# Editing a minibinder against a phage baseplate plug protein

The starting design is a 67-residue minibinder that lays its second strand along the target, a phage baseplate plug family protein from Ruminococcus. Every structure here, and every gain, loss or tie in binding, comes from computation rather than measurement.

Target sequence: MRSRIEVDKNKMPYQFQIMLGGSIYSMEWQYNSTSRRFTCTLCDAQGMPLVYGEPLIYGNPLFAALSHGEILPPMEIMPLDESGETQEITWENFGETVFLTLDDEGESV

Starting binder: MFRSTLFEGGELLSTMYLTPRALRRLLREAAVWMRIRRIRLPEGEPADLIDFRTRSGRAFEIVAVEQ

Folding the sequences together gives this model.
């Protein structure tokens, strides 16, 4: 069982501040109904954009293609249904069965 | 699981659900002051709330939940 971040799809587009690995970040969440995709823009505590419009893809870690590990959250953040019953993200299942999970082994939350 | 809600100046910033391991780590690394209070949940049942502050003055409220 993994830790998870609560993201309220019904508030999108919105942003919130969160502590990850002892540092404050801002996540800005949007849903594009045409492409049927959730996206996250990640900012630092001062509002400086670190990652723009990262798409949420089932089973893929957010920000994985980026090599700036010291400024990015120090854990794997990944959308999963840990029951294994679904293997895709939809508007309907996000926050219901598919959650934004953390692999928090070996990091501080 | 523990529902962990982050506040600053009384404003809710975010909510996470933490494993027991993640909670212990958070408390060890961030808490400078902590207390446990008995509260009444919206459904009316009593629960223990862990309430702590960080060095920067941010506040966490943590309640055990079933998921």
């Amino acid at each position: 069982m993994r830790s998870r971040i609560e993201v309220d799809k019904n508030k999108m587009p919105y942003q919130f501040q969160i502590m990850l690995g002892g540092s404050i970040y801002s996540m800005e969440w949007q849903y594009n109904s045409t492409s049927r995709r959730f996206t996250c823009t990640l900012c630092d505590a001062q509002g400086m954009p670190l990652v723009y419009g990262e798409p949420l893809i089932y089973g893929n870690p957010l920000f994985a293609a980026l090599s700036h590990g010291e400024i990015l959250p120090p854990m794997e953040i990944m959308p999963l249904d840990e029951s294994g019953e679904t293997q895709e993200i939809t508007w309907e299942n996000f926050g219901e069965t598919v959650f934004l999970t953390l692999d928090d082994e070996g990091e501080s939350v | 699981m523990f529902r962990s809600t982050l506040f600053e100046g009384g404003e809710l910033l975010s909510t996470m659900y933490l494993t027991p391991r993640a909670l212990r780590r958070l408390l060890r690394e961030a808490a400078v002051w902590m207390r446990i209070r008995r509260i009444r949940l919206p459904e009316g049942e009593p629960a223990d709330l862990i309430d702590f502050r960080t060095r920067s003055g941010r506040a966490f409220e943590i309640v055990a939940v079933e998921q």

The binder's T15 and Y17 form backbone hydrogen bonds with the target's E6 and R4. Between them, binder M16 rests against a hydrophobic patch of target I5, I18, L20 and L102. Binder L13 and S14 meet the target strand at F16, Q17 and I18, while binder R58 and F60 touch target I24 and M19, respectively. All edits are to the binder, each made on the best design so far.

## 1. R25E

Problem: Binder R25, in the first helix, hydrogen-bonds to the backbone of target E107. Is R25E predicted to impair binding?

Solution: No; predicted binding is left about intact. E25 has no lasting contact with the target, so the arginine's bond probably contributes little. The starting design stays.

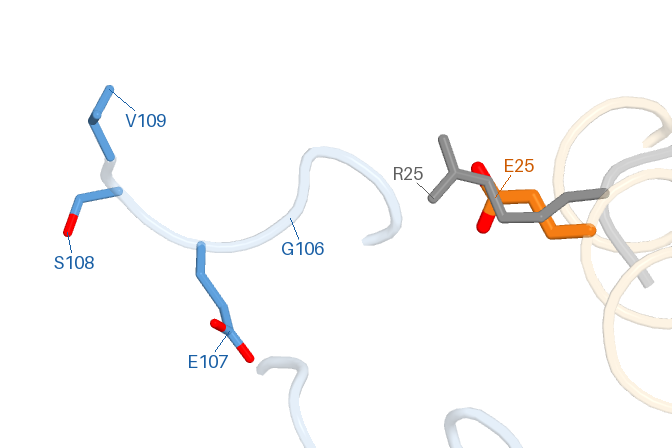
R25E near target G106 through V109, with the old side chain gray, the new one orange and target residues blue. In every panel, a dashed line is a polar contact in that particular model; only those that persist from model to model count as bonds in the text.

## 2. S14A

Problem: Binder S14 touches target F16 and I18 and hydrogen-bonds to the backbone of Q17. Suppose S14A were introduced. What would happen to predicted binding?

Solution: It would probably weaken, so serine stays. A14 keeps these neighbors but bonds to Q17 only backbone to backbone. Binder T15 loses its side-chain bond to target E6, and binder M16 loses target L20 and L102. The serine hydroxyl may help seat the whole strand.

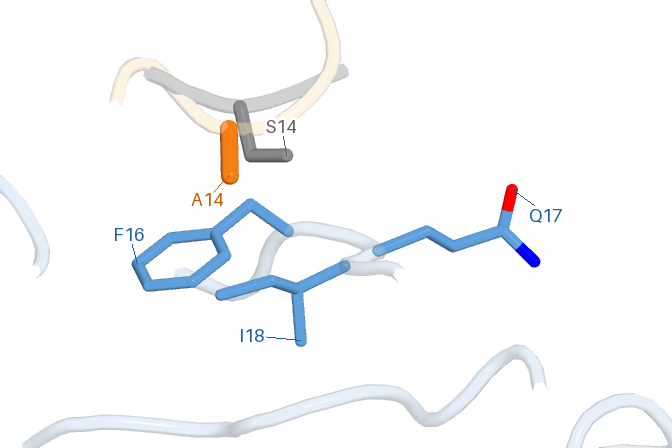
S14A beside target F16, Q17 and I18.

## 3. T19H

Problem: Binder T19, in the loop after the second strand, touches target R2 and bonds through its backbone to target S3. Is the T19H mutant predicted to be better, worse or the same?

Solution: Worse, and it is dropped. H19 keeps the S3 bond but loses R2. Binder L26 and R58 gain contacts with target M19 and Q17, yet binder M16 again loses L20 and L102. The ring may be too bulky for this corner.

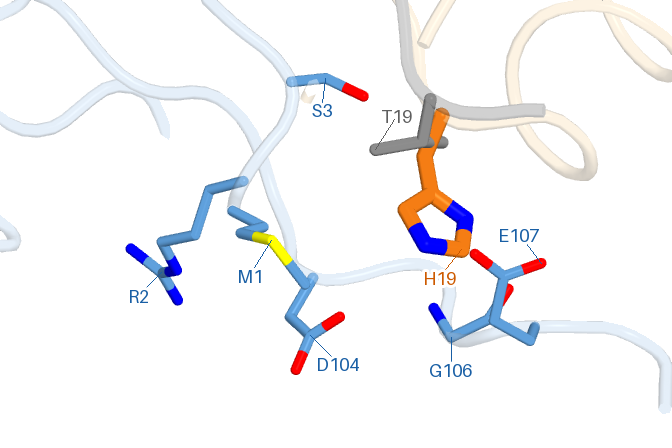
T19H with target M1, R2, S3 and D104.

## 4. T15N

Problem: Binder T15 lies against target E6, bonding to it through both backbone and side chain. If the binder carried T15N, would its predicted binding get stronger?

Solution: No, it would stay about the same, and threonine remains. N15 preserves both bonds, suggesting that either small polar residue serves. Binder R3 gains a salt bridge to E6, while binder M16 loses target I5.

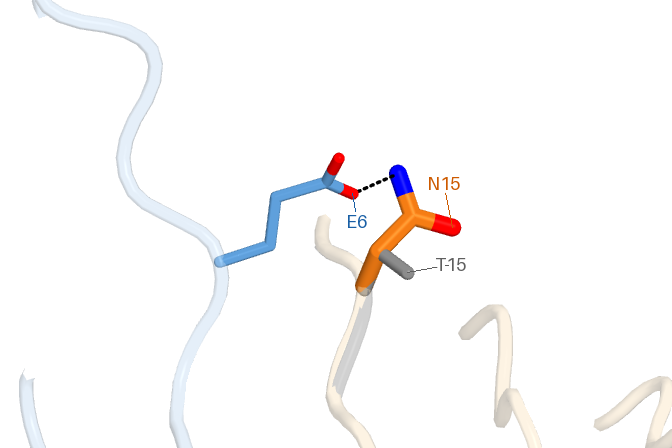
T15N beside target E6.

## 5. F52L

Problem: Binder F52, in the fourth strand, makes no persistent contact with the target. How does F52L look for predicted binding?

Solution: Promising: it improves, and this mutant becomes the best design so far. L52 makes no persistent contact either, so the interface does not explain the gain. A smaller, more flexible side chain may fit the binder's own fold better.

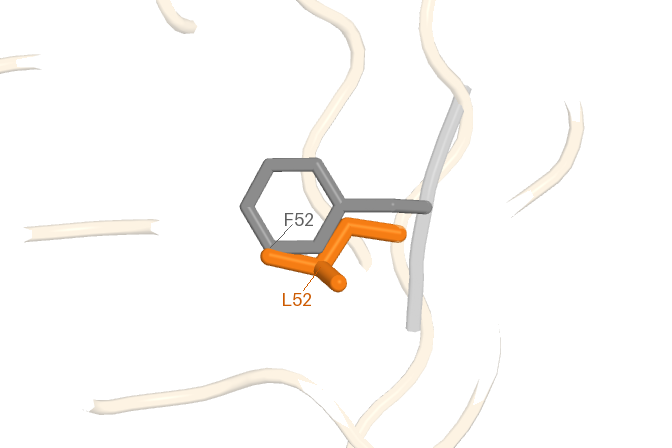
F52L, with no target residue close enough to be drawn.

## 6. L41A

Problem: Binder L41, in the third strand, has no regular partner on the target. Does L41A impair modelled binding?

Solution: Yes, modelled binding is impaired, and leucine stays. A41 is also out of contact. Elsewhere, binder T19 and R58 gain bonds to target D104 and Q17, while binder R21 loses target E105. Trimming the leucine may remove support within the binder that those new bonds cannot replace.

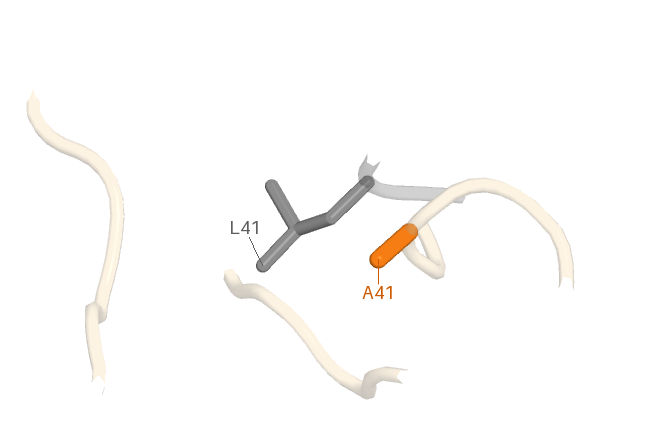
L41A, with no target residue near enough to show.

## 7. L13T

Problem: Binder L13, in the second strand, rests against target Q17. Suppose L13T were introduced. What would the prediction be?

Solution: Binding would probably weaken, so the edit is set aside. T13 still touches Q17 and even adds a hydrogen bond to its backbone. The shorter, branched side chain may cover the glutamine less well, at a cost the extra bond does not repay.

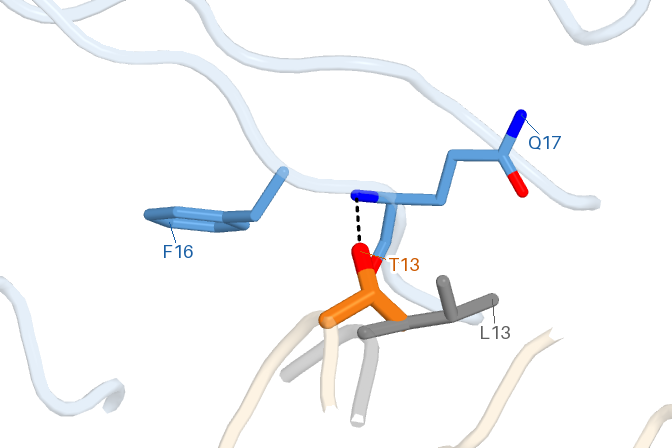
L13T beside target F16 and Q17.

## 8. T19D

Problem: In the best design so far, binder T19 touches target R2 and hydrogen-bonds to target S3 and E105. Is T19D expected to bind better, worse or the same?

Solution: Worse, and threonine is retained. D19 adds a second bond to S3 but gives up R2 and E105. Its negative charge is probably unwelcome near the target's acidic D104 and E105.

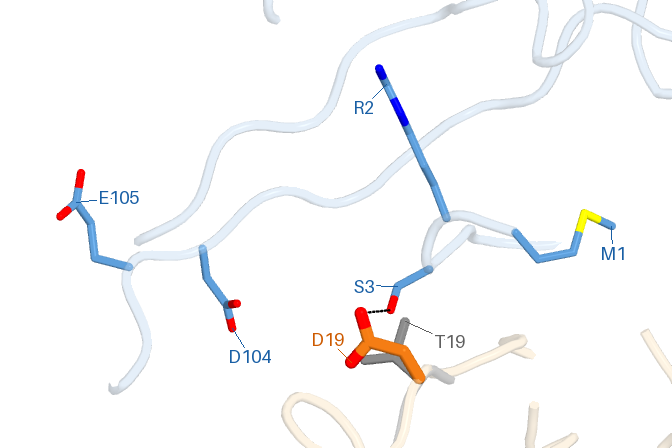
T19D among target R2, S3, D104 and E105.

## 9. T5D

Problem: Binder T5, in the first strand, forms no stable contact with the target. If the binder carried T5D, would its predicted binding get stronger?

Solution: Yes, much stronger, making T5D/F52L the best design so far. D5 itself stays out of contact, but binder L6 and A30 now reach target M19, and A30 also meets target G22. Binder R21 loses target E105, and binder E29 loses its bond to the G22 backbone. The effect seems indirect, perhaps a reseating of the first strand and helix around M19.

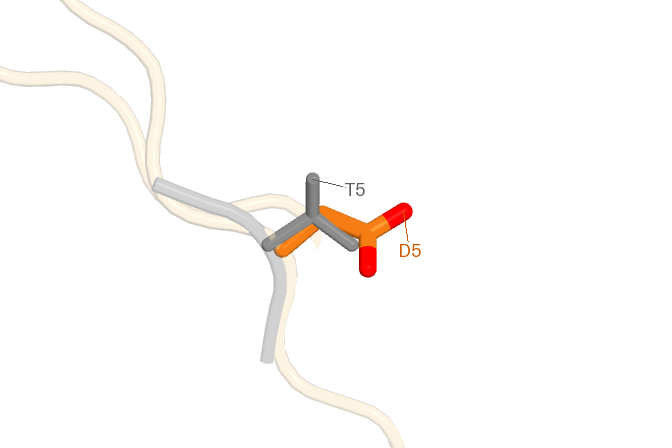
T5D, with no target residue close enough to be drawn.

## 10. L52Y

Problem: Binder L52 now just grazes target M19. How does L52Y look for modelled binding?

Solution: Very poor; it deteriorates sharply, and leucine stays. Y52 has no lasting target contact. Binder L6 moves from target M19 to I18, binder A30 loses target M19 and G22, and binder R58 picks up target I24. Since leucine also beats phenylalanine here, an aromatic ring probably crowds this position and disturbs the fit around M19.

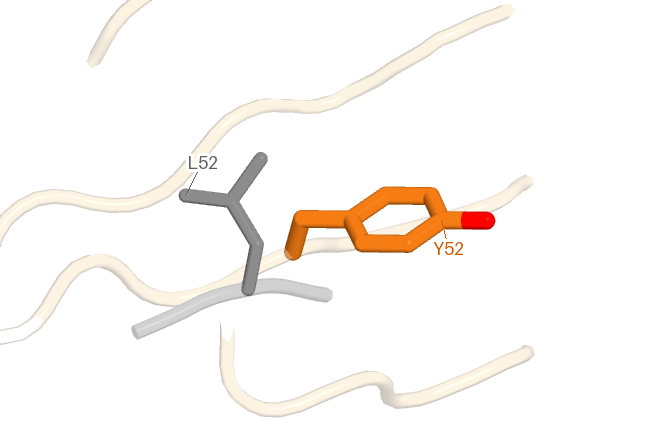
L52Y, with the old binder laid onto the new pose and no target residue close enough to be drawn.

## 11. E29R

Problem: Binder E29, in the first helix, leans against target G21. Is E29R predicted to impair binding?

Solution: No; predicted binding is essentially unchanged, and the edit is not carried forward. R29 keeps the G21 contact, and binder R25 gains a salt bridge with target D104. Either long side chain can apparently lie against this glycine, whatever its charge.

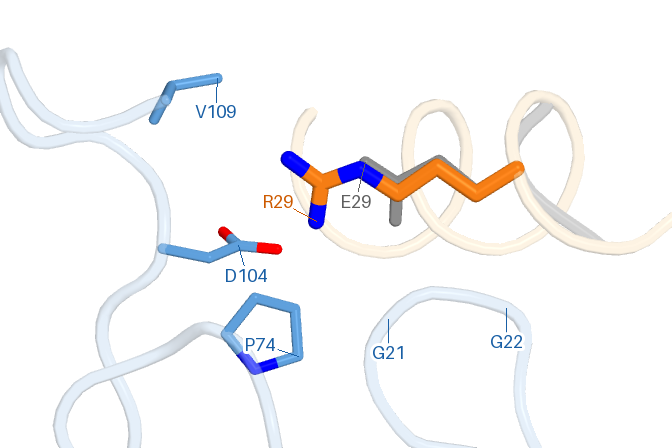
E29R near target G21, G22 and D104.

## 12. L13V

Problem: Binder L13 still sits against target Q17. Suppose L13V were introduced. What would happen in the model?

Solution: Binding would likely weaken, so leucine remains. V13 keeps Q17, but the neighboring binder S14 loses target I18. Valine is shaped like threonine but lacks its hydroxyl, so their shared shortness and branching near the backbone are likelier causes than polarity.

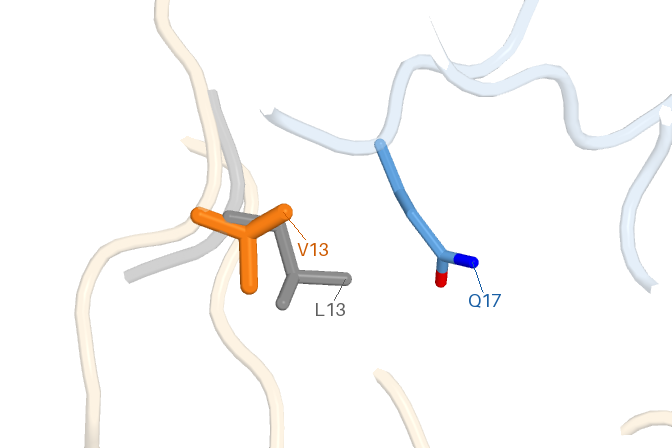
L13V beside target Q17.

## 13. A30S

Problem: Binder A30, in the first helix, nestles against target M19 and G22. Is the A30S mutant predicted to be better, worse or the same?

Solution: About the same, and alanine stays. S30 loses G22 but holds M19, suggesting that another small side chain is enough here.

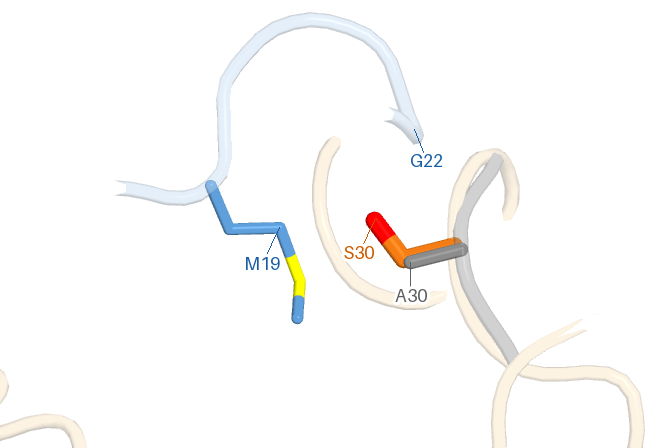
A30S beside target M19 and G22.

## 14. R25S

Problem: Binder R25 now only brushes target G106. If the binder carried R25S, would its expected binding get stronger?

Solution: No, it would stay about level, and the edit is not adopted. S25 has no regular target contact, while binder R21 comes to touch G106. With positive, negative and small neutral side chains all tolerated, position 25 seems to carry little of the interface.

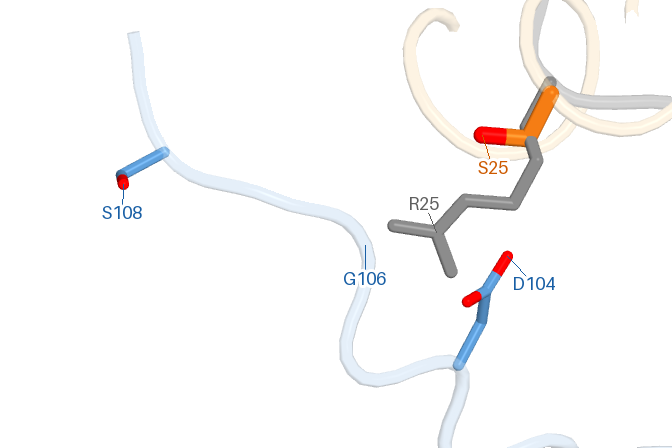
R25S near target D104, G106 and S108.

## 15. T19N

Problem: Binder T19 now holds only its backbone bond to target S3. How does T19N look for predicted binding?

Solution: Unremarkable, with little change, so threonine stays. N19 keeps that bond and adds side-chain bonds to target S3 and D104. Asparagine has neither aspartate's charge nor histidine's bulk, which may be why it is tolerated, although those two were tried on earlier designs.

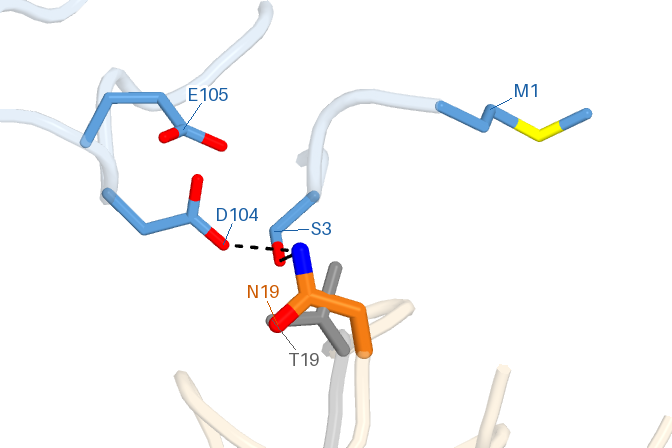
T19N among target M1, S3, D104 and E105.

## 16. L13Y

Problem: Target Q17 remains the one partner of binder L13. Does L13Y impair computed binding?

Solution: No; computed binding is about the same, and leucine is kept. Y13 lies against Q17, and binder L6 gains target I18. Like leucine, tyrosine reaches farther than valine or threonine and branches farther from the backbone, which may be what this site needs.

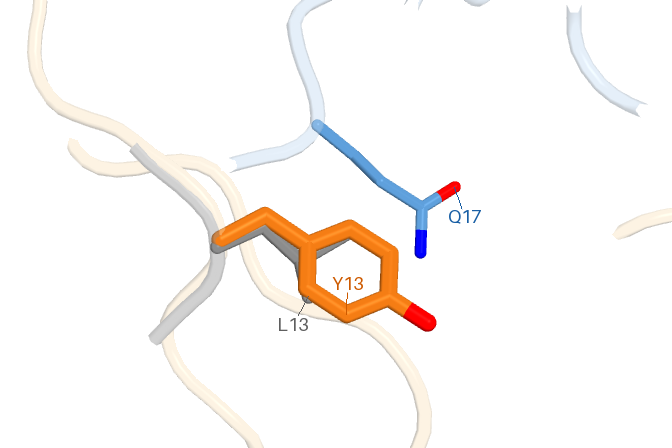
L13Y beside target Q17.

## 17. R58L

Problem: Binder R58, in the fifth strand, now hydrogen-bonds to target Q17. Suppose R58L were introduced. What would happen to predicted binding?

Solution: It would probably weaken, and arginine stays. L58 cannot make that bond and settles against target I24. Binder L6, M16 and T19 gain target I18, L102 and R2, respectively, but binder L6 and L26 lose target M19, and binder E29 loses target G21. The arginine may help hold the orientation that brings the helix against the target.

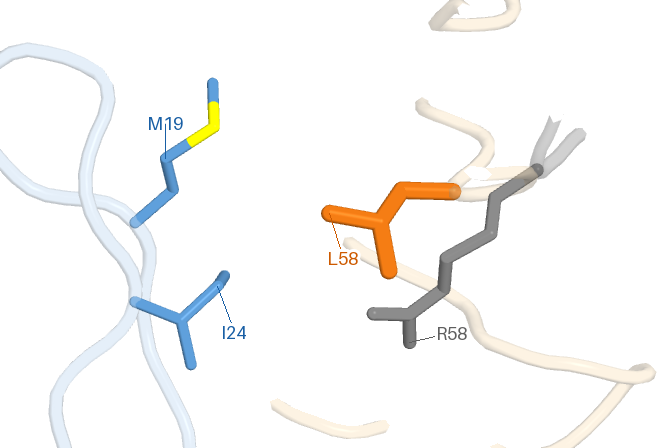
R58L near target M19 and I24, with the old binder laid onto the new pose.

## What the target wants

The best design overall is T5D/F52L. It is predicted to bind far better than the start, with a confidently modelled interface.

Final binder: MFRSDLFEGGELLSTMYLTPRALRRLLREAAVWMRIRRIRLPEGEPADLIDLRTRSGRAFEIVAVEQ

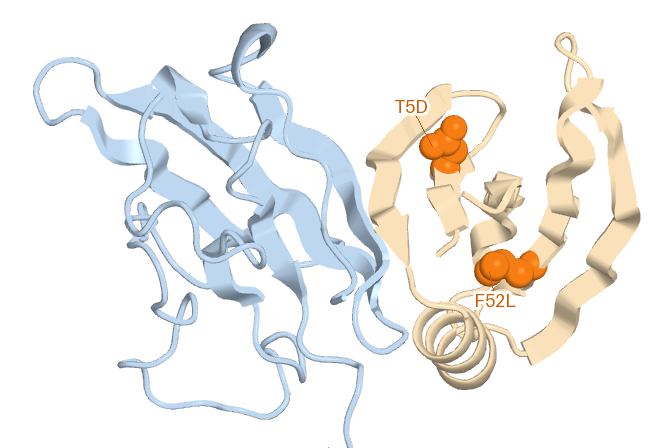
The final complex, with the target pale blue, the binder pale orange and the changed side chains D5 and L52 as orange spheres.

The predictions favor a well-seated second strand, with binder T15, Y17 and T19 bonding through their backbones to target E6, R4 and S3, and binder M16 covering target I5 and I18. Along this stretch they prefer leucine or tyrosine at 13, serine over alanine at 14, and a small, neutral polar residue, threonine or asparagine, at 15 and 19.

They also favor enclosing target M19 with binder L6, L26, A30 and F60, with serine tolerated at 30, and keeping binder R58 to bond with target Q17. Both gains come from positions with little or no target contact, aspartate at 5 and leucine at 52, probably by shaping how the binder presents that surface. Charge at binder positions 25 and 29 appears to matter little.

The predictions argue against short, branched residues at binder position 13, histidine or aspartate at 19, alanine at 41, aromatic rings at 52 and leucine at 58. An added hydrogen bond or salt bridge does not by itself signal better predicted binding to this target.